# Changing an antibody Fv against a plant PP4R3 EVH1-like domain

The target is a PP4R3 EVH1-like domain-containing protein from flowering plants (Mesangiospermae), possibly just one domain of it. The site spans several strands, with adjoining helices and loops.

Target sequence: MENRRQKDNLDIGQTRRVKVYRMVEEGKWDDHGTGHITVDYIERSEDFGLFVYAEEDNEILLLHRISPDDIYRKQEDTIISWRDPECSTELALSFQESAGCSYIWDQICNEQRN

Starting Fv: VH: QVQLQESGPGLVKPSETLSLTCTVSGFPLRYLIIHWVRQAPGKGLEWLGVIDGSGRTNYNTPFTSRLTISVDTSKNQFSLKLSSVTAADTAVYYCARFGQLALDHWGQGTLVTVSS VL: EIVLTQSPDFQSVTPKEKVTITCRASQSVGYLLHWYQQKPDQSPKLLIKHANTLESGIPSRFSGSGSGTDFTLTINSLEAEDAATYYCQQSYSAPLTFGQGTKLEIK

Co-folded model of the target and the binder:
């Protein structure tokens, strides 16, 4: 059977590697660390969110509830950013690989359509 | 609470296609990531592949020509088909949810025996 | 692919003793190493995720440590119900791989 599955290839680990940035002043980004991102259920709110677990110590670097009211932007196939409603500042995720960015972007878009 | 249940024929003849389903409840299907893992009698665990709720897949290399994993959103079901089976494909087949980068929920498993 | 090698393959242990099982990865997997327990005729059960995080409902006598390539599962005071096969598994990169298993039996 000739393989057409390369376009459907789901990557599950390295592609989830991201660096988290928070804007501290206009045009200036603070590096909050590197970790691995998942989309998962937030039991307390019964919503879905982005979880980033730090490579350095496995602590949560980011827990962000995906909101239909937030405006998310994707840049250069490797960056997703939005304005954090809780902190009145912008967050950005810089993905090591575009496949991870595309996966997370698709999940955000799917959540917002509902 | 996530629940997974595998089902399938139990017995498959050599050279035919093994076909299994995994029914999932307690979690929205579009966010599910389901792995298929098998275990030959008395042996260790072997990863077969993964699928997400939109149908994207990744297959373990030895199986890329024989394995198809799919999702039916209308039935809350994931499916596995393995073609051209031999006795070496006799195993307990599991589906498991990938949550927080670990396999945190497993079905009970279903034994498939390949025999004439 | 990333090969996971467990040690020992088999261990016969006395209740109340401390048990240590190791897992070595052929290349770094960071903290993306998980431990499962499988009792006879049962499906695997997640014990420890991310090298050291105890899954909800798992007894505190289980603990995990390590990062990168060298990992350890510890059972601090073995109970009779801990007789099982234990597997490590990495989710750093596809294909996902498991260690060969460590079977614990009660003396």
């Amino acid at each position: 059977m000739e393989n057409r599955r390369q376009k459907d290839n789901l990557d599950i680990g390295q592609t989830r590697r991201v660096k988290v940035y928070r804007m501290v002043e206009e045009g200036k980004w603070d590096d909050h660390g590197t970790g691995h991102i998942t989309v998962d259920y937030i039991e307390r709110s019964e919503d879905f969110g982005l979880f980033v677990y730090a490579e350095e110590d496995n602590e949560i670097l980011l827990l962000h509830r995906i909101s239909p009211d937030d405006i998310y932007r994707k840049q250069e196939d490797t960056i997703i950013s939005w304005r954090d409603p809780e902190c009145s500042t912008e967050l950005a995720l810089s993905f090591q690989e575009s496949a991870g960015c595309s996966y997370i972007w698709d999940q955000i878009c799917n959540e917002q359509r509902n | 609470q996530v629940q997974l249940q595998e089902s399938g024929p139990g017995l498959v003849k050599p050279s035919e296609t093994l076909s299994l389903t995994c029914t999932v409840s307690g979690f929205p299907l579009r966010y599910l990531i389901i792995h298929w893992v098998r275990q030959a009698p008395g042996k260790g665990l072997e990863w077969l592949g993964v699928i997400d709720g939109s149908g994207r897949t990744n297959y373990n290399t030895p199986f890329t020509s024989r394995l198809t994993i799919s999702v039916d959103t209308s039935k809350n079901q994931f499916s596995l088909k393995l073609s051209s089976v031999t006795a070496a494909d006799t195993a307990v087949y599991y589906c498991a949810r990938f949550g927080q980068l670990a396999l945190d929920h497993w079905g009970q498993g279903t034994l498939v025996t390949v025999s004439s | 692919e990333i090969v996971l090698t467990q040690s020992p393959d088999f261990q016969s242990v006395t209740p109340k003793e401390k048990v240590t099982i190791t897992c070595r990865a052929s290349q770094s997997v960071g903290y993306l190493l998980h431990w499962y327990q499988q009792k006879p005729d049962q499906s695997p059960k997640l014990l420890i995720k991310h090298a050291n995080t105890l899954e909800s409902g798992i007894p505190s006598r289980f603990s995990g440590s390590g990062s990168g390539t060298d990992f350890t599962l510890t059972i601090n005071s073995l109970e009779a119900e801990d007789a099982a096969t234990y597997y490590c598994q990495q989710s750093y990169s596809a294909p996902l791989t498991f260690g060969q298993g460590t079977k614990l039996e009660i003396k």

All structures and binding outcomes here are computed predictions, and none comes from an assay. Binder residues carry VH or VL, and numbering runs sequentially along each chain rather than by an antibody scheme. Each variant is made from and compared with the reference, the best design so far.

## 1. VL G30Y

With VL G30Y, computed binding goes up, and this variant becomes the reference. The glycine in CDR-L1 has no stable contact, whereas tyrosine rests against target H36 and E55. The ring probably helps by covering previously unused surface.

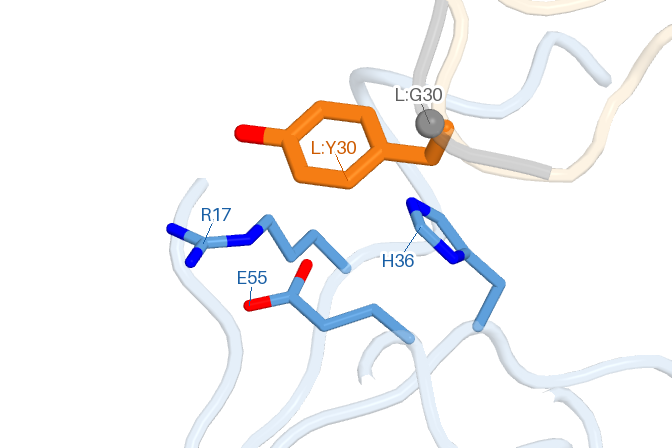
VL G30Y near target R17, H36 and E55, with the old side chain gray, the new one orange and target residues blue. Throughout, dashed lines are the polar contacts of just the one model drawn; some don't hold up in repeat predictions, and the text doesn't count them.

## 2. VH I33V

VH I33V scores about level with the reference and is not kept. In CDR-H1, isoleucine lies against target Y103, while the shorter valine only grazes target L10 and Y103. That packing seems to contribute little.

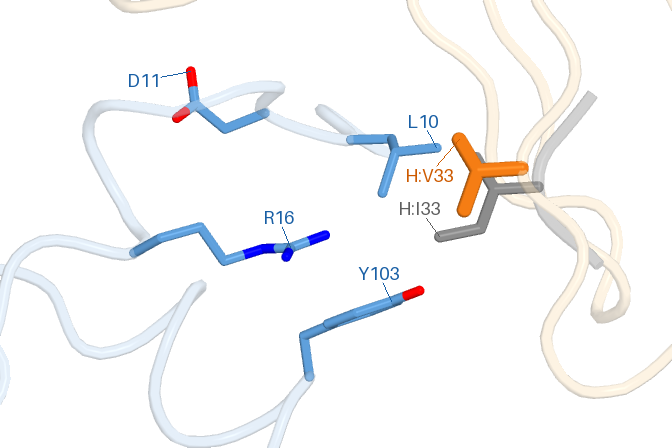
VH I33V with target L10, D11, R16 and Y103.

## 3. VH Q100M

VH Q100M leaves computed binding essentially unchanged, so glutamine stays. This CDR-H3 glutamine hydrogen-bonds to target D40 and Y53. Methionine gives up those bonds but lies along target D40, F51 and Y53, suggesting that packing by a similarly long side chain can compensate.

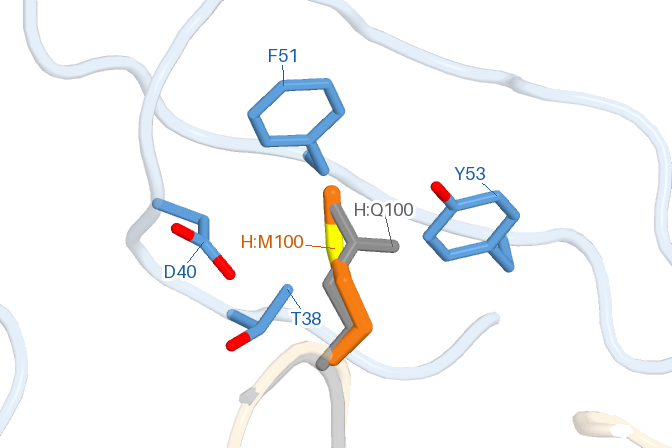
VH Q100M with target T38, D40, F51 and Y53.

## 4. VL T53K

VL T53K outperforms the reference in silico and is carried forward. Threonine in CDR-L2 hardly reaches target N58. Lysine packs against target Y53 and N58 and hydrogen-bonds to the latter's backbone. Its reach may help, but a salt bridge also appears between VH R30 and target E111, so the gain need not be local.

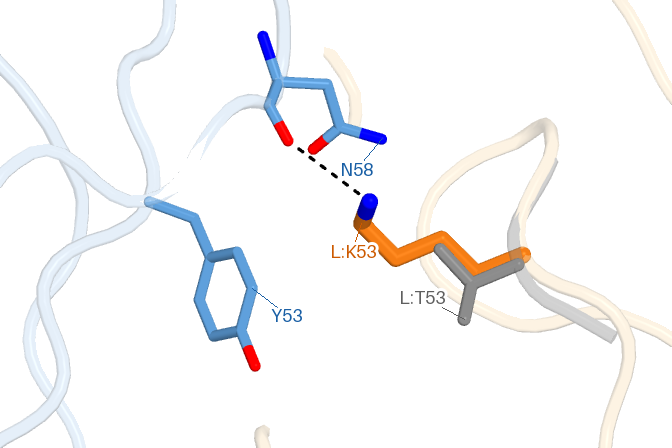
VL T53K beside target Y53 and N58.

## 5. VH R56G/T57Y

Together, VH R56G/T57Y make no clear difference to predicted binding, and neither is kept. Removing the CDR-H2 arginine costs a salt bridge to target D106 and contact with target Y103. The tyrosine, replacing a threonine that only brushes target D8, meets target R4, R5 and Q6 and pairs backbones with target R5 and K7. Loss and gain may cancel, though neither change is tested alone.

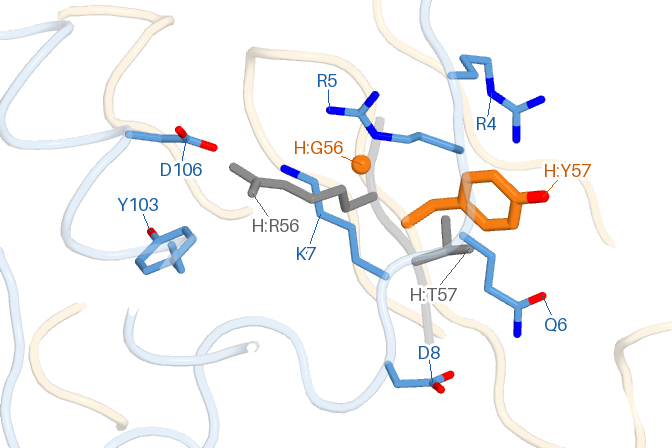
VH R56G/T57Y with target R4 through D8, Y103 and D106.

## 6. VH N58F/L101F

The VH N58F/L101F variant is predicted to bind more tightly, and both changes enter the reference. In CDR-H2, VH F58 touches target L10, where asparagine has no lasting contact. In CDR-H3, leucine meets only target T38, but VH F101 reaches target D11, I12, G13, R16, H36, I37 and T38. The broad ring plausibly fills space between helix and strand, although this pair cannot show how the credit divides.

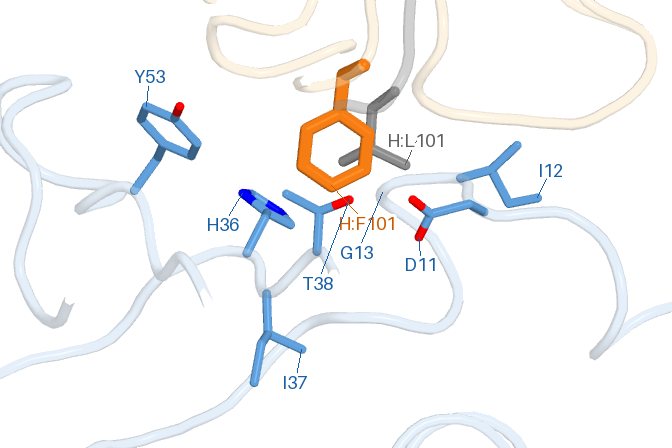
VH L101F among target D11, I12, G13, H36, I37, T38 and Y53.

## 7. VL S93Y

VL S93Y is computed to be roughly neutral and is left behind. The CDR-L3 serine hydrogen-bonds to target Q14, and tyrosine packs against that residue instead. Even with extra contacts elsewhere, this looks like an even trade.

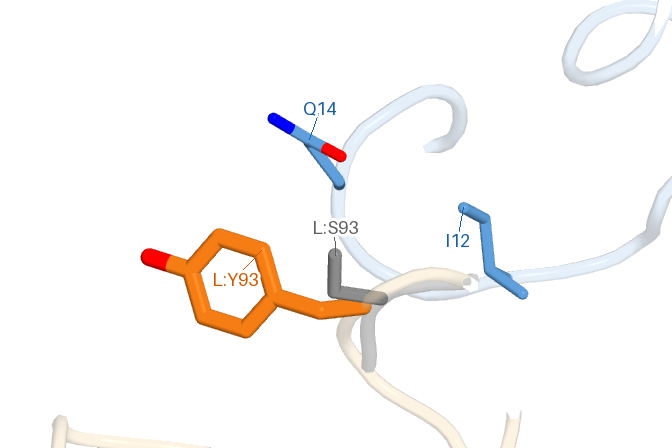
VL S93Y beside target I12 and Q14.

## 8. VH I33G

Computed binding holds about steady with VH I33G, and the reference stands. Isoleucine, which now touches target D11, gives way to a glycine with no persistent contact. Together with the valine result, this suggests the side chain carries little of the interface.

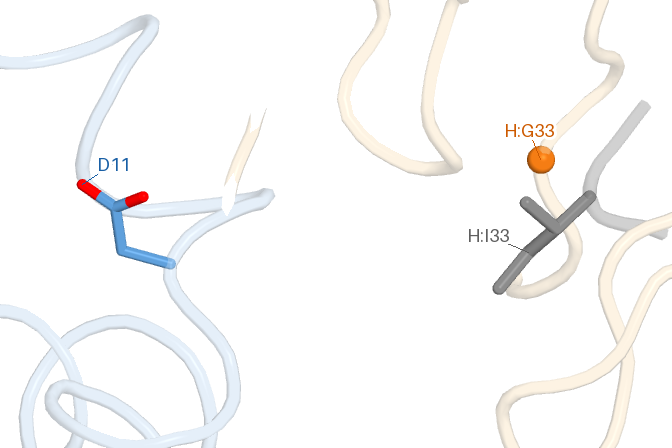
VH I33G near target D11.

## 9. VH F101V

VH F101V scores far below the reference and is dropped. Valine holds none of the ring's contacts, either around target I12 or along target H36 to T38. A short, branched side chain apparently cannot span this space, even though it is hydrophobic.

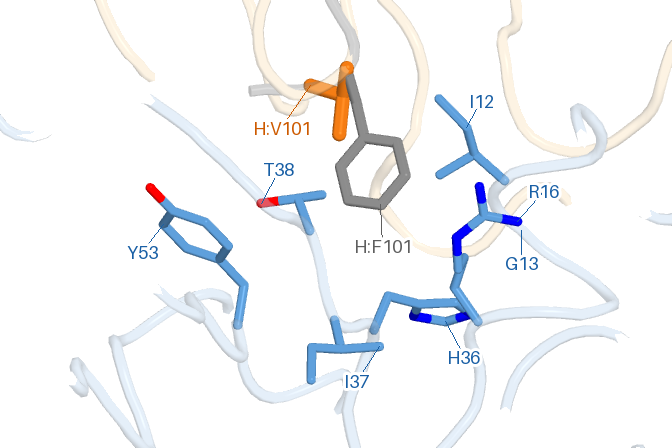
VH F101V with target I12, G13, R16, H36, I37, T38 and Y53.

## 10. VH F101M

With VH F101M, computed binding goes down, so phenylalanine remains. Of the ring's partners, methionine retains only target I12 and T38. The penalty is smaller than for valine, consistent with a flexible chain that supplies reach but lacks the ring's broad face.

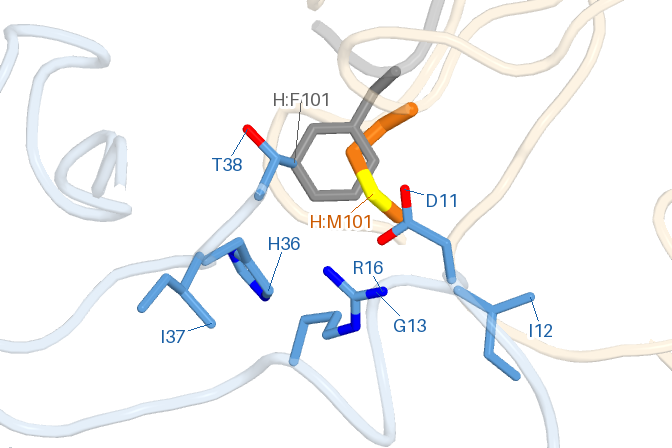
VH F101M with target D11, I12, G13, R16, H36, I37 and T38.

## 11. VL Y31F

VL Y31F performs about like the reference in silico and is not adopted. Both rings sit against the target's E55, D57 and N58 loop, so the hydroxyl of this CDR-L1 tyrosine appears dispensable.

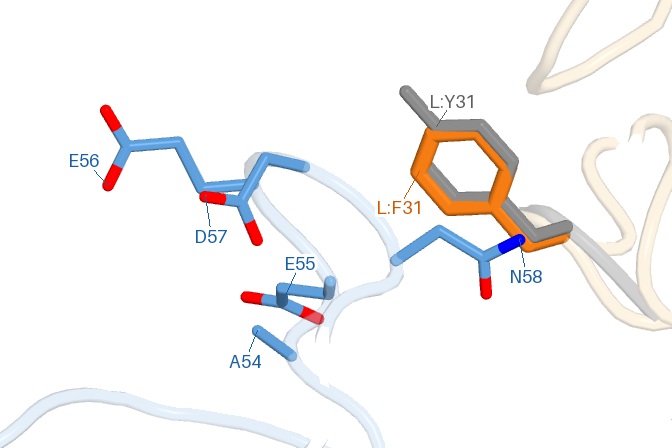
VL Y31F alongside target A54 through N58.

## 12. VH Q100T

VH Q100T is computed to be unfavorable and is discarded. Threonine still touches target D40, but loses glutamine's hydrogen bonds and its packing against target F51 and Y53. Insufficient reach is a likely cause, although VL contacts with target N58 also rearrange.

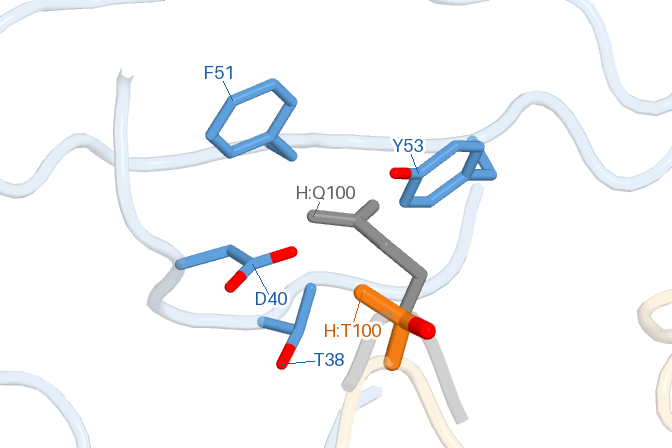
VH Q100T with target T38, D40, F51 and Y53.

## 13. VH Q100V

The VH Q100V variant is predicted to bind more weakly, leaving the reference in place. Valine contacts target D40 and Y53 without hydrogen bonds and misses target F51. Since methionine is tolerated in an earlier reference, length or the absence of beta branching seems to matter more than polarity.

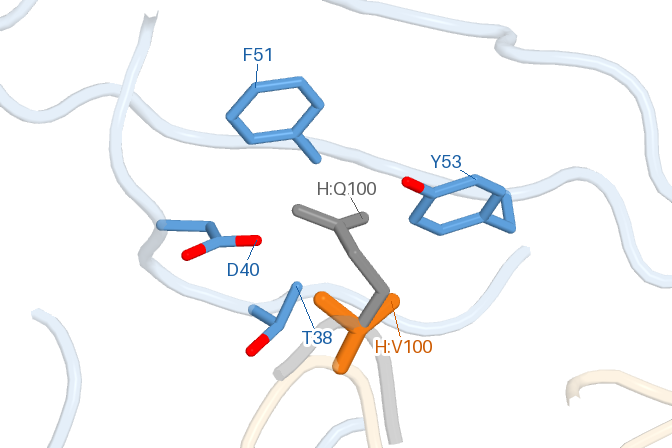
VH Q100V with target T38, D40, F51 and Y53.

## 14. VL K53T

The reversion VL K53T scores about the same as the reference, which keeps lysine. Threonine loses the bond to the backbone of target N58 and scarcely contacts that residue, while VL H50 gains packing and a hydrogen bond there. This may compensate, but the contacts do not fully explain why lysine helps earlier and is dispensable now.

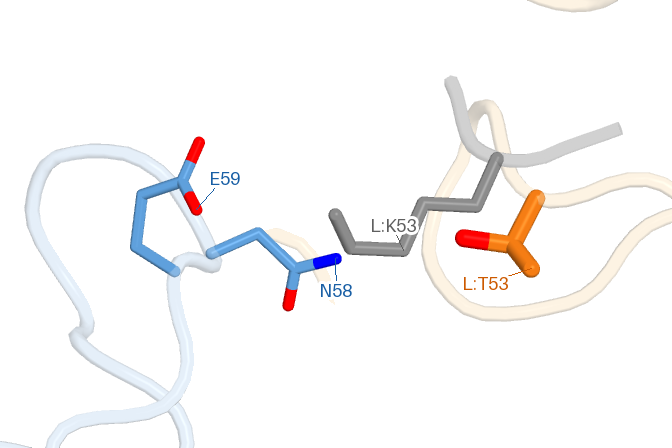
VL K53T near target N58 and E59.

## 15. VL A94N

VL A94N scores above the reference and takes its place. Alanine in CDR-L3 only skims target L10 and I12. Asparagine hydrogen-bonds to the target's L10 backbone and to its D11, and packs against its I12. A small amide seems well suited to the polar groups between these hydrophobic side chains.

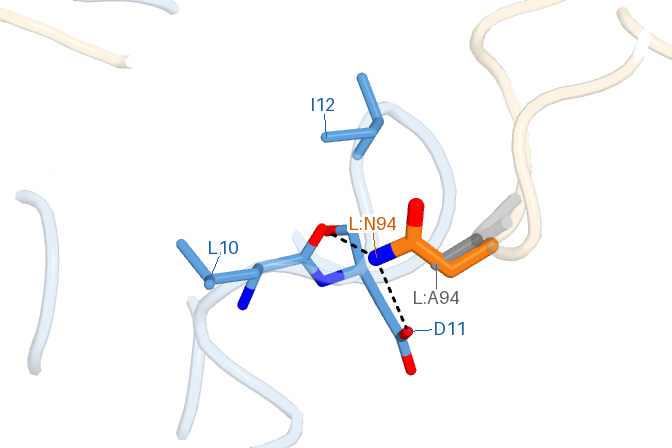
VL A94N with target L10, D11 and I12.

## 16. VL Y31N

VL Y31N underperforms in silico and is not retained. Asparagine hydrogen-bonds to target N58 and the backbone of target A54, but loses the ring's contact with target E55 and D57. The salt bridge from VH R30 to target E111 also disappears. Given that phenylalanine is tolerated, aromatic coverage probably matters more here than added hydrogen bonds.

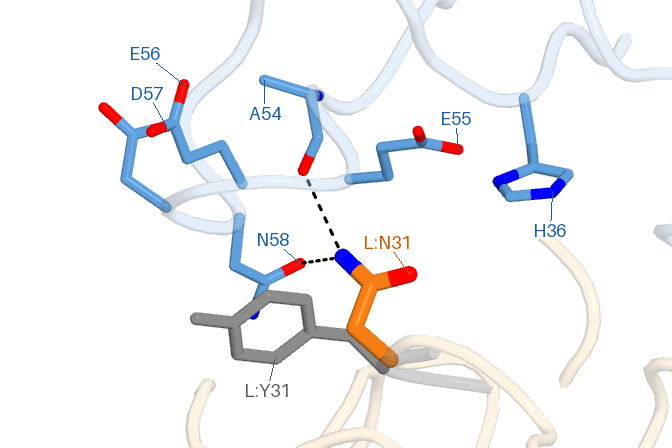
VL Y31N with target H36 and A54 through N58.

## The final design and what the target wants

The best design overall: VH: QVQLQESGPGLVKPSETLSLTCTVSGFPLRYLIIHWVRQAPGKGLEWLGVIDGSGRTFYNTPFTSRLTISVDTSKNQFSLKLSSVTAADTAVYYCARFGQFALDHWGQGTLVTVSS VL: EIVLTQSPDFQSVTPKEKVTITCRASQSVYYLLHWYQQKPDQSPKLLIKHANKLESGIPSRFSGSGSGTDFTLTINSLEAEDAATYYCQQSYSNPLTFGQGTKLEIK

It carries VH N58F/L101F and VL G30Y/T53K/A94N. Its computed binding is far above that of the start, and its interface is predicted with confidence.

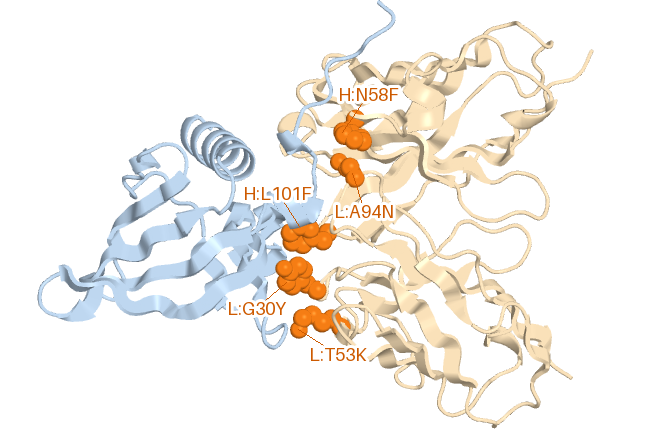
The final complex, with the target pale blue, the binder pale orange and side chains that differ from the start as orange spheres.

Above all, the predictions favor a large aromatic at VH 101, between target I12 and the target's H36 to T38 strand. At VH 100 they favor a long side chain, glutamine or methionine, reaching target D40, F51 and Y53. They also prefer rings at VL 30 and VL 31, over target H36 and the acidic loop, and asparagine at VL 94 against target L10 to I12.

Support is weaker for VL K53, whose benefit depends on context, and for VH F58, which is never tested alone and ends up against target Q6. The modelled salt bridges from VH R30, R56 and R97 to target E111, D106 and D40, respectively, are not tested individually either. VH 33 tolerates smaller residues, and VL 93 accepts tyrosine.

The predictions argue against shrinking VH 101, placing short beta-branched residues at VH 100, or trading the VL 31 ring for a small polar side chain.